Client: The target is oxidized purine nucleoside triphosphate hydrolase from Saprolegniaceae. Where does this 74-residue minibinder meet it?

Target: MANAATKIADTLQRAARVKQFTLAFLLREHEGEKQVLLGMKKRGFGEGKWNGFGGKVEPTDKTIEDAAAREMTEEACIEVNGRDMLHKGTLVFTFTDKPEVMHVHVFQIHTYEGVPTETEEMRPQWYSYGSIPYASMWSDDKMWLPHLLDGRDIVGQFDFASDETTIVDHIMDLH

Starting binder: NKKKEEAEAALQIIRNAIERGLPPERMYNLATVIIIAMGFNKEDQKELYKLGLAGDREGMLKLVEEVHKKQEAQ

Modelled complex:
Amino acid sequence: MANAATKIADTLQRAARVKQFTLAFLLREHEGEKQVLLGMKKRGFGEGKWNGFGGKVEPTDKTIEDAAAREMTEEACIEVNGRDMLHKGTLVFTFTDKPEVMHVHVFQIHTYEGVPTETEEMRPQWYSYGSIPYASMWSDDKMWLPHLLDGRDIVGQFDFASDETTIVDHIMDLH
Amino acid sequence: NKKKEEAEAALQIIRNAIERGLPPERMYNLATVIIIAMGFNKEDQKELYKLGLAGDREGMLKLVEEVHKKQEAQ
Repeated sequence: MANAATKIADTLQRAARVKQFTLAFLLREHEGEKQVLLGMKKRGFGEGKWNGFGGKVEPTDKTIEDAAAREMTEEACIEVNGRDMLHKGTLVFTFTDKPEVMHVHVFQIHTYEGVPTETEEMRPQWYSYGSIPYASMWSDDKMWLPHLLDGRDIVGQFDFASDETTIVDHIMDLH
Repeated sequence: NKKKEEAEAALQIIRNAIERGLPPERMYNLATVIIIAMGFNKEDQKELYKLGLAGDREGMLKLVEEVHKKQEAQ
């Protein structure tokens, strides 16, 4: 019986190298509107696209929640306790002709301290759910982010062509 | 039912990892998939992560079975 969990587990088991990343979405309700905090990536991988906040899990991170919290501070000056990082998804990304597989741990945050502040890496901005700039985000985001925002847990894999835009294949389950 | 299918998938994931001889860091990767796919509570999530990091493959199998039994009793 094929399903997303089985598929991504097989990909992770067969991969020569797995790179681990966090991706966190800060959520709020402001004046009756549900909003998500996104950041414009100012340089590096994904430059010019809006995304959640995150980065590579490092050997010194004690947990993936702590890694996600560290990235929120570094990229947007937001303080979050690791225990307030809600693990809501797991995504696997592959790219044609690349031996590395990206394993992305997806979090939601409702409890935080500080004011989102532009950094050298990211320019944060609140978006109402109906105004999320999917056209300026990675091409897979429109396929799973609405479900995450609707309270579903996400398990999925997206296989990209070498152009890093065309999705050659995907599988996704909602929980 | 769906919960049974999810548990069977999780057990198979661990068994395949055992057969392949995967190292502890890869077992941790698999633990992060299982907790979402089966809907583990916070306490069980922390325990499965701990077992994965330790490379305790038999412990991971036992915990998945225990969580599934709890799910069937509800």

Consultant: Its first two helices lie against the target's N-terminal helix, around A5 to Q13, and the second also covers strands bearing target Q20, H87, H103 and V155. All structures and outcomes here are computed predictions, not measurements.

Client: Binder E6, in the first helix, hydrogen-bonds to target H175. Does E6D enhance binding?

Consultant: No, predicted binding is essentially unaltered. The shorter aspartate only grazes target N3 and H175, suggesting that the bond matters little. The parent, meaning the best design so far, stays.

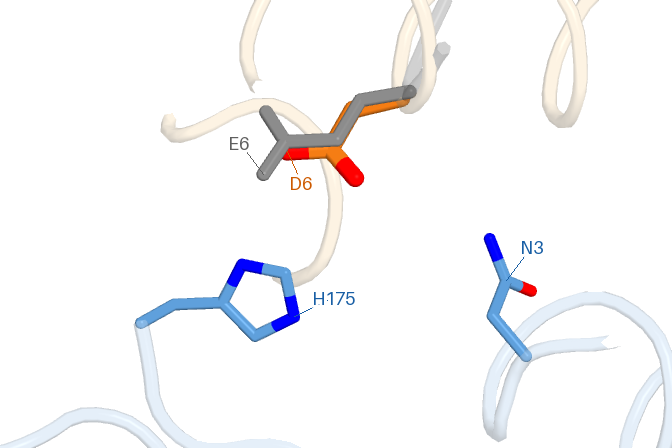
E6D near target N3 and H175, with the old side chain gray, the new one orange and target residues blue. Only one of the repeated predictions is pictured each time, with dashes for its possible hydrogen bonds; only those that persist from model to model count as bonds in the text.

Client: In the second helix, binder L30 rests on target A9, L12 and Q13, and binder I36 on target H87, K88, T90 and V155. Does L30E/I36L favour or disfavour binding?

Consultant: It strongly disfavours binding in the model. The binder shifts, its glutamate hardly reaches target Q13, and its new leucine meets target A5 and V155. A charge probably suits that largely nonpolar helix face poorly, but either mutation could be responsible.

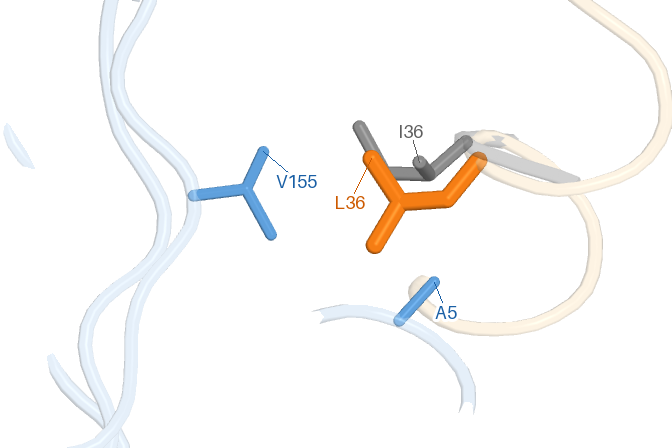
I36L with target A5 and V155, the old binder overlaid on the new pose.

Client: Binder E6 and A37 both hydrogen-bond to target H175, the alanine through its backbone. After E6R/A37G, how well does the candidate bind?

Consultant: Far less well, the predictions say. Arginine keeps its bond, while glycine loses the other and merely brushes target A5, V155 and H175. Glycine may loosen the end of the second helix, though its effect is not isolated.

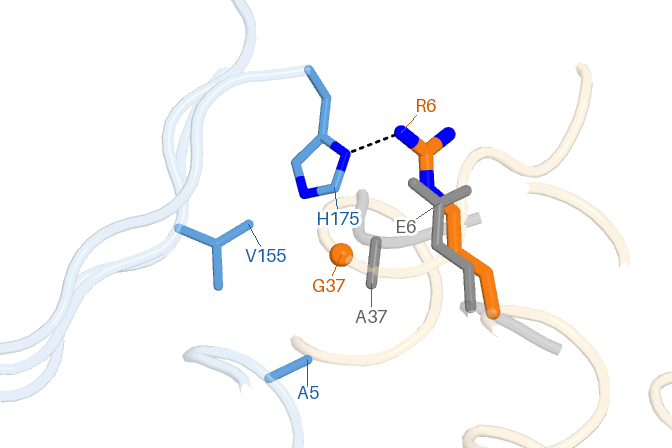
E6R/A37G with target A5, V155 and H175.

Client: Binder N29, in the second helix, hydrogen-bonds to target Q20; binder Q71, in the fourth, has no stable contact. Does N29S/Q71M enhance binding?

Consultant: No, predicted binding is greatly diminished. Serine bonds to target Q20 and H103 and touches L12, so local contacts do not explain the drop. Elsewhere, the first helix loses some packing.

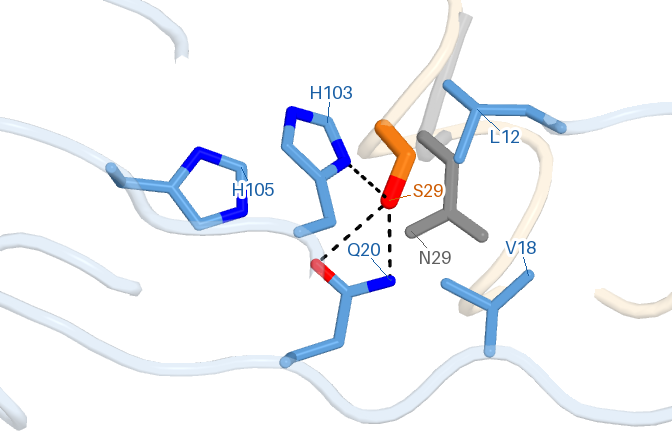
N29S among target L12, V18, Q20, H103 and H105.

Client: Binder A9, in the first helix, skims target N3 and T6. Is A9H favourable or unfavourable?

Consultant: Neither, by prediction. Histidine hydrogen-bonds to target N3 and the M1 backbone and lies against T6. Bonds to a potentially mobile chain end may earn little.

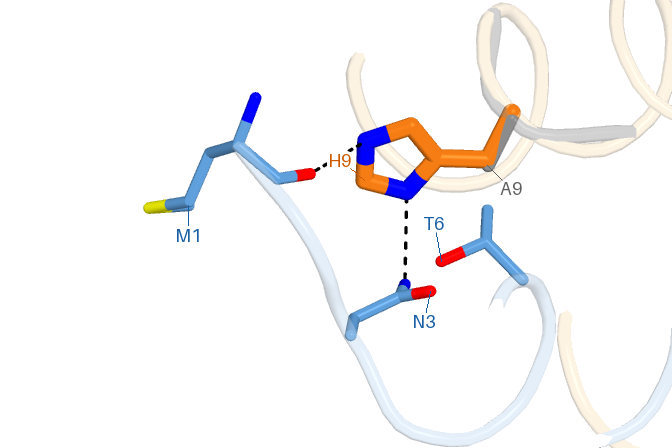
A9H beside target M1, N3 and T6.

Client: N29S/G55E changes the partner of target Q20 and a binder loop residue with no lasting contact. How well does it bind?

Consultant: It is expected to bind much less well. Serine keeps the bond to target Q20, but the pose moves and binder I13 leaves target A5 and A9. Two poor candidates cast suspicion on N29S, although neither carries it alone.

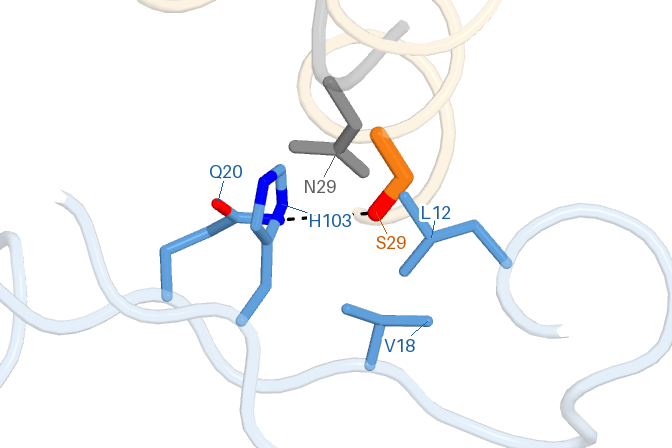
N29S with target L12, V18, Q20 and H103.

Client: Binder V33, in the second helix, sits against target A5 and I8, and binder A37 bonds to target H175. Is binding enhanced by V33T/A37N?

Consultant: No, it is predicted to fall sharply. No reliable bound arrangement emerges, so new contacts cannot be read. Burying polar groups here may cost more than they recover in hydrogen bonds.

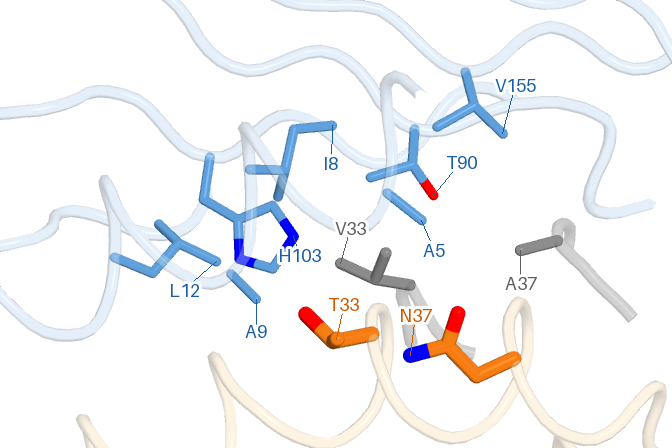
V33T/A37N with target residues including A5, I8, T90 and V155.

Client: Binder A10, in the first helix, has no stable contact; binder Y49, in the third, hydrogen-bonds to target H87. Does A10S/Y49R favour or disfavour binding?

Consultant: It favours predicted binding and becomes the parent. Arginine forms a salt bridge with target E65, while serine makes no regular contact. The charge pairing is the likelier cause, but the two mutations are never separated.

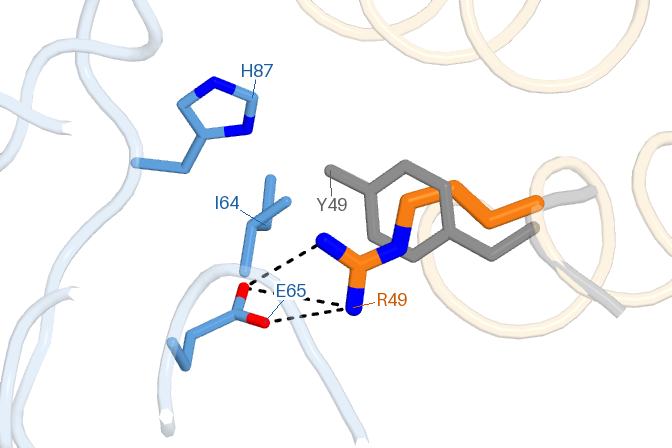
Y49R with target I64, E65 and H87.

Client: Binder E5, in the first helix, has no persistent target partner. How well does E5D bind?

Consultant: About as well as the parent in the model, so it is not kept. Aspartate also lacks a partner and preserves the charge, which probably explains this.

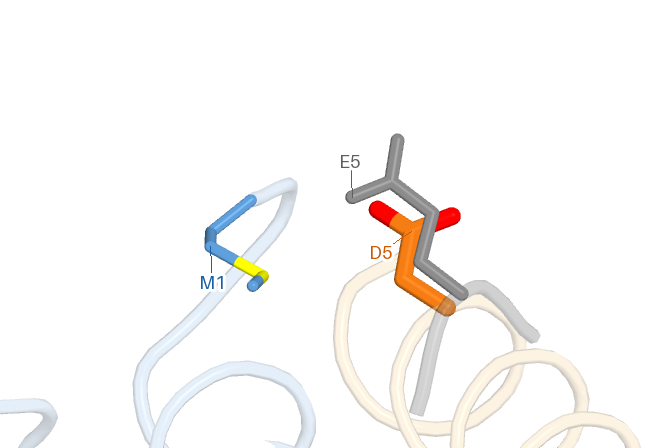
E5D with target M1.

Client: Binder N16, in the first helix, grazes target Q13, and binder I36 now covers target H87, K88, G89 and V155. Does N16E/I36A enhance binding?

Consultant: No, computed binding is much diminished. Glutamate finds no partner, and alanine scarcely reaches target T90 and V155. Losing bulk over the strands is the plausible cause, though N16E may contribute.

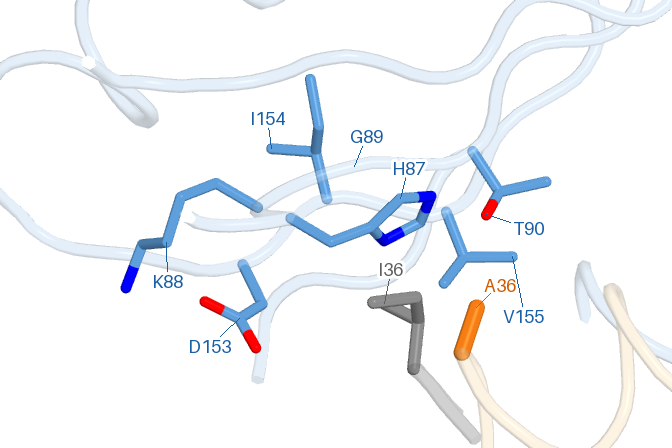
I36A with target residues including H87, K88, T90 and V155.

Client: In this parent, binder V33 touches target A5, I8 and T90, next to binder I36 on the strands. Does V33Q/I36Q help or hinder?

Consultant: It strongly hinders modelled binding, leaving no trustworthy pose. Two polar amides probably cannot replace this pair of compact hydrophobic groups.

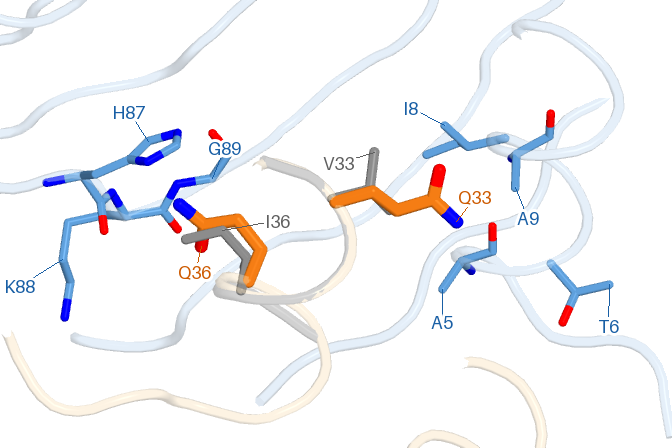
V33Q/I36Q overlaid on the parent's pose, with target residues including A5, I8, H87 and K88.

Client: Binder R26, early in the second helix, hydrogen-bonds to the target backbone at L12 and A15 and touches target V18. How well does R26Y bind?

Consultant: About as well as before, by prediction, and the parent stays. Tyrosine lies against target L12 and Q13, while binder L30 loses both. The new packing may roughly offset what is lost.

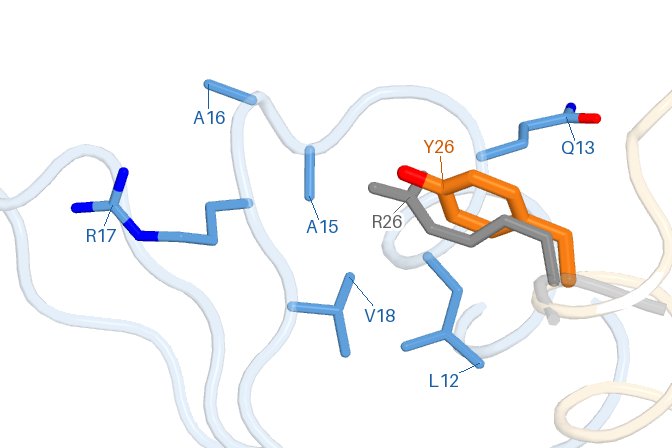
R26Y with target residues including L12, Q13, A15 and V18.

Client: Binder L30 contacts target A9, L12 and Q13, and binder I36 the patch around target V155. Does L30V/I36R enhance binding?

Consultant: No, expected binding drops greatly. Arginine keeps the packing, hydrogen-bonds to target H87 and pairs with D153, but valine only brushes target Q13. Lost leucine packing, or the cost of partly burying a charge, may outweigh the new bonds.

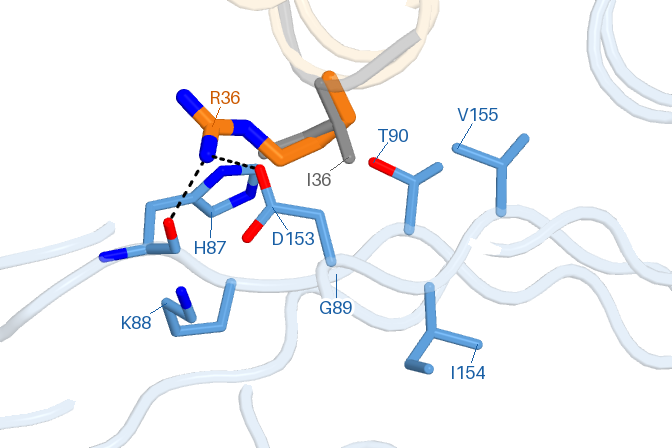
I36R with target residues including H87, D153 and V155.

Client: Binder N29 bonds to target Q20 and here also touches H103. Does N29H favour or disfavour binding?

Consultant: It does neither in the predictions and is not carried forward. Histidine bonds to target Q20 and rests against it, apparently an even exchange.

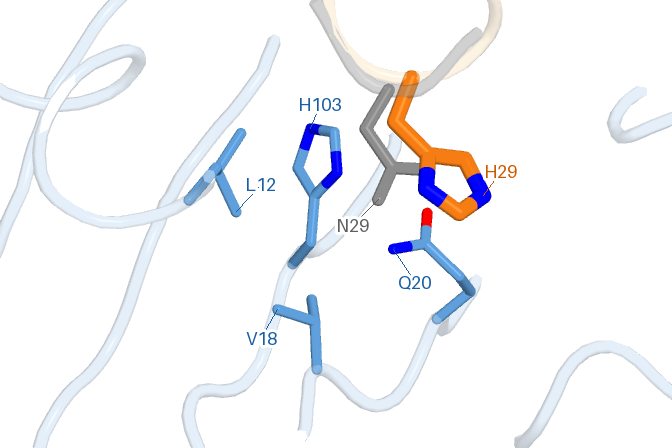
N29H with target L12, V18, Q20 and H103.

Client: N29L replaces that same partner of target Q20 and H103. How well does this candidate bind?

Consultant: It is predicted to bind better and becomes the parent. Leucine gives up the hydrogen bond and nestles among target L12, V18, Q20 and H103, while binder T32 gains bonds to target T90 and H103. Nonpolar bulk seems to suit this spot better than the bond that asparagine, serine and histidine all offer.

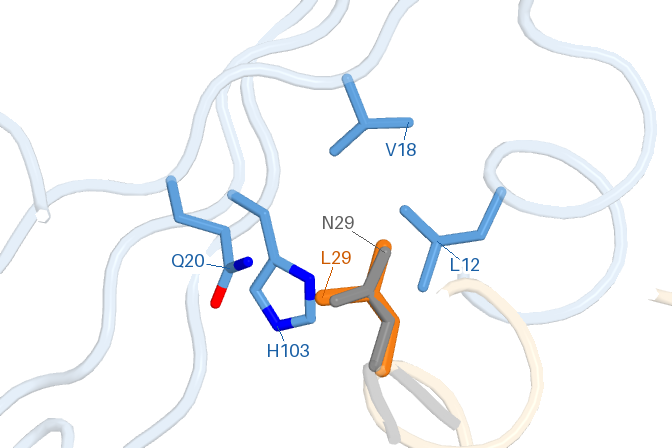
N29L with target L12, V18, Q20 and H103.

Client: Which design is best overall?

Consultant: A10S/N29L/Y49R, which has a confidently modelled interface and better predicted binding than the start.

Final binder: NKKKEEAEASLQIIRNAIERGLPPERMYLLATVIIIAMGFNKEDQKELRKLGLAGDREGMLKLVEEVHKKQEAQ

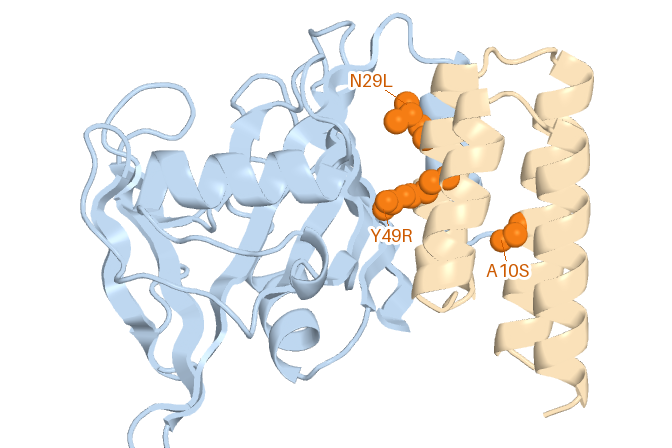
The final complex, target pale blue and binder pale orange, with side chains that differ from the start as orange spheres.

Client: What does this target want from a binder?

Consultant: The predictions favour a hydrophobic face on the binder's second helix: L29 by target L12 and V18, L30 and V33 on the target's N-terminal helix, and I36 on its strands. Binder I13 adds packing, and binder A37 bonds to target H175. At the edge, they favour binder R49 opposite target E65, with the caveat that it arrives alongside A10S. Binder positions 5, 6, 9 and 26 tolerate the single mutations tried, without gain.

They disfavour candidates that shrink binder positions 30 or 36, add polarity at 30, 33 or 36, replace A37 with glycine or asparagine, or put serine at 29. Those warnings all come from paired mutations, so individual blame is uncertain.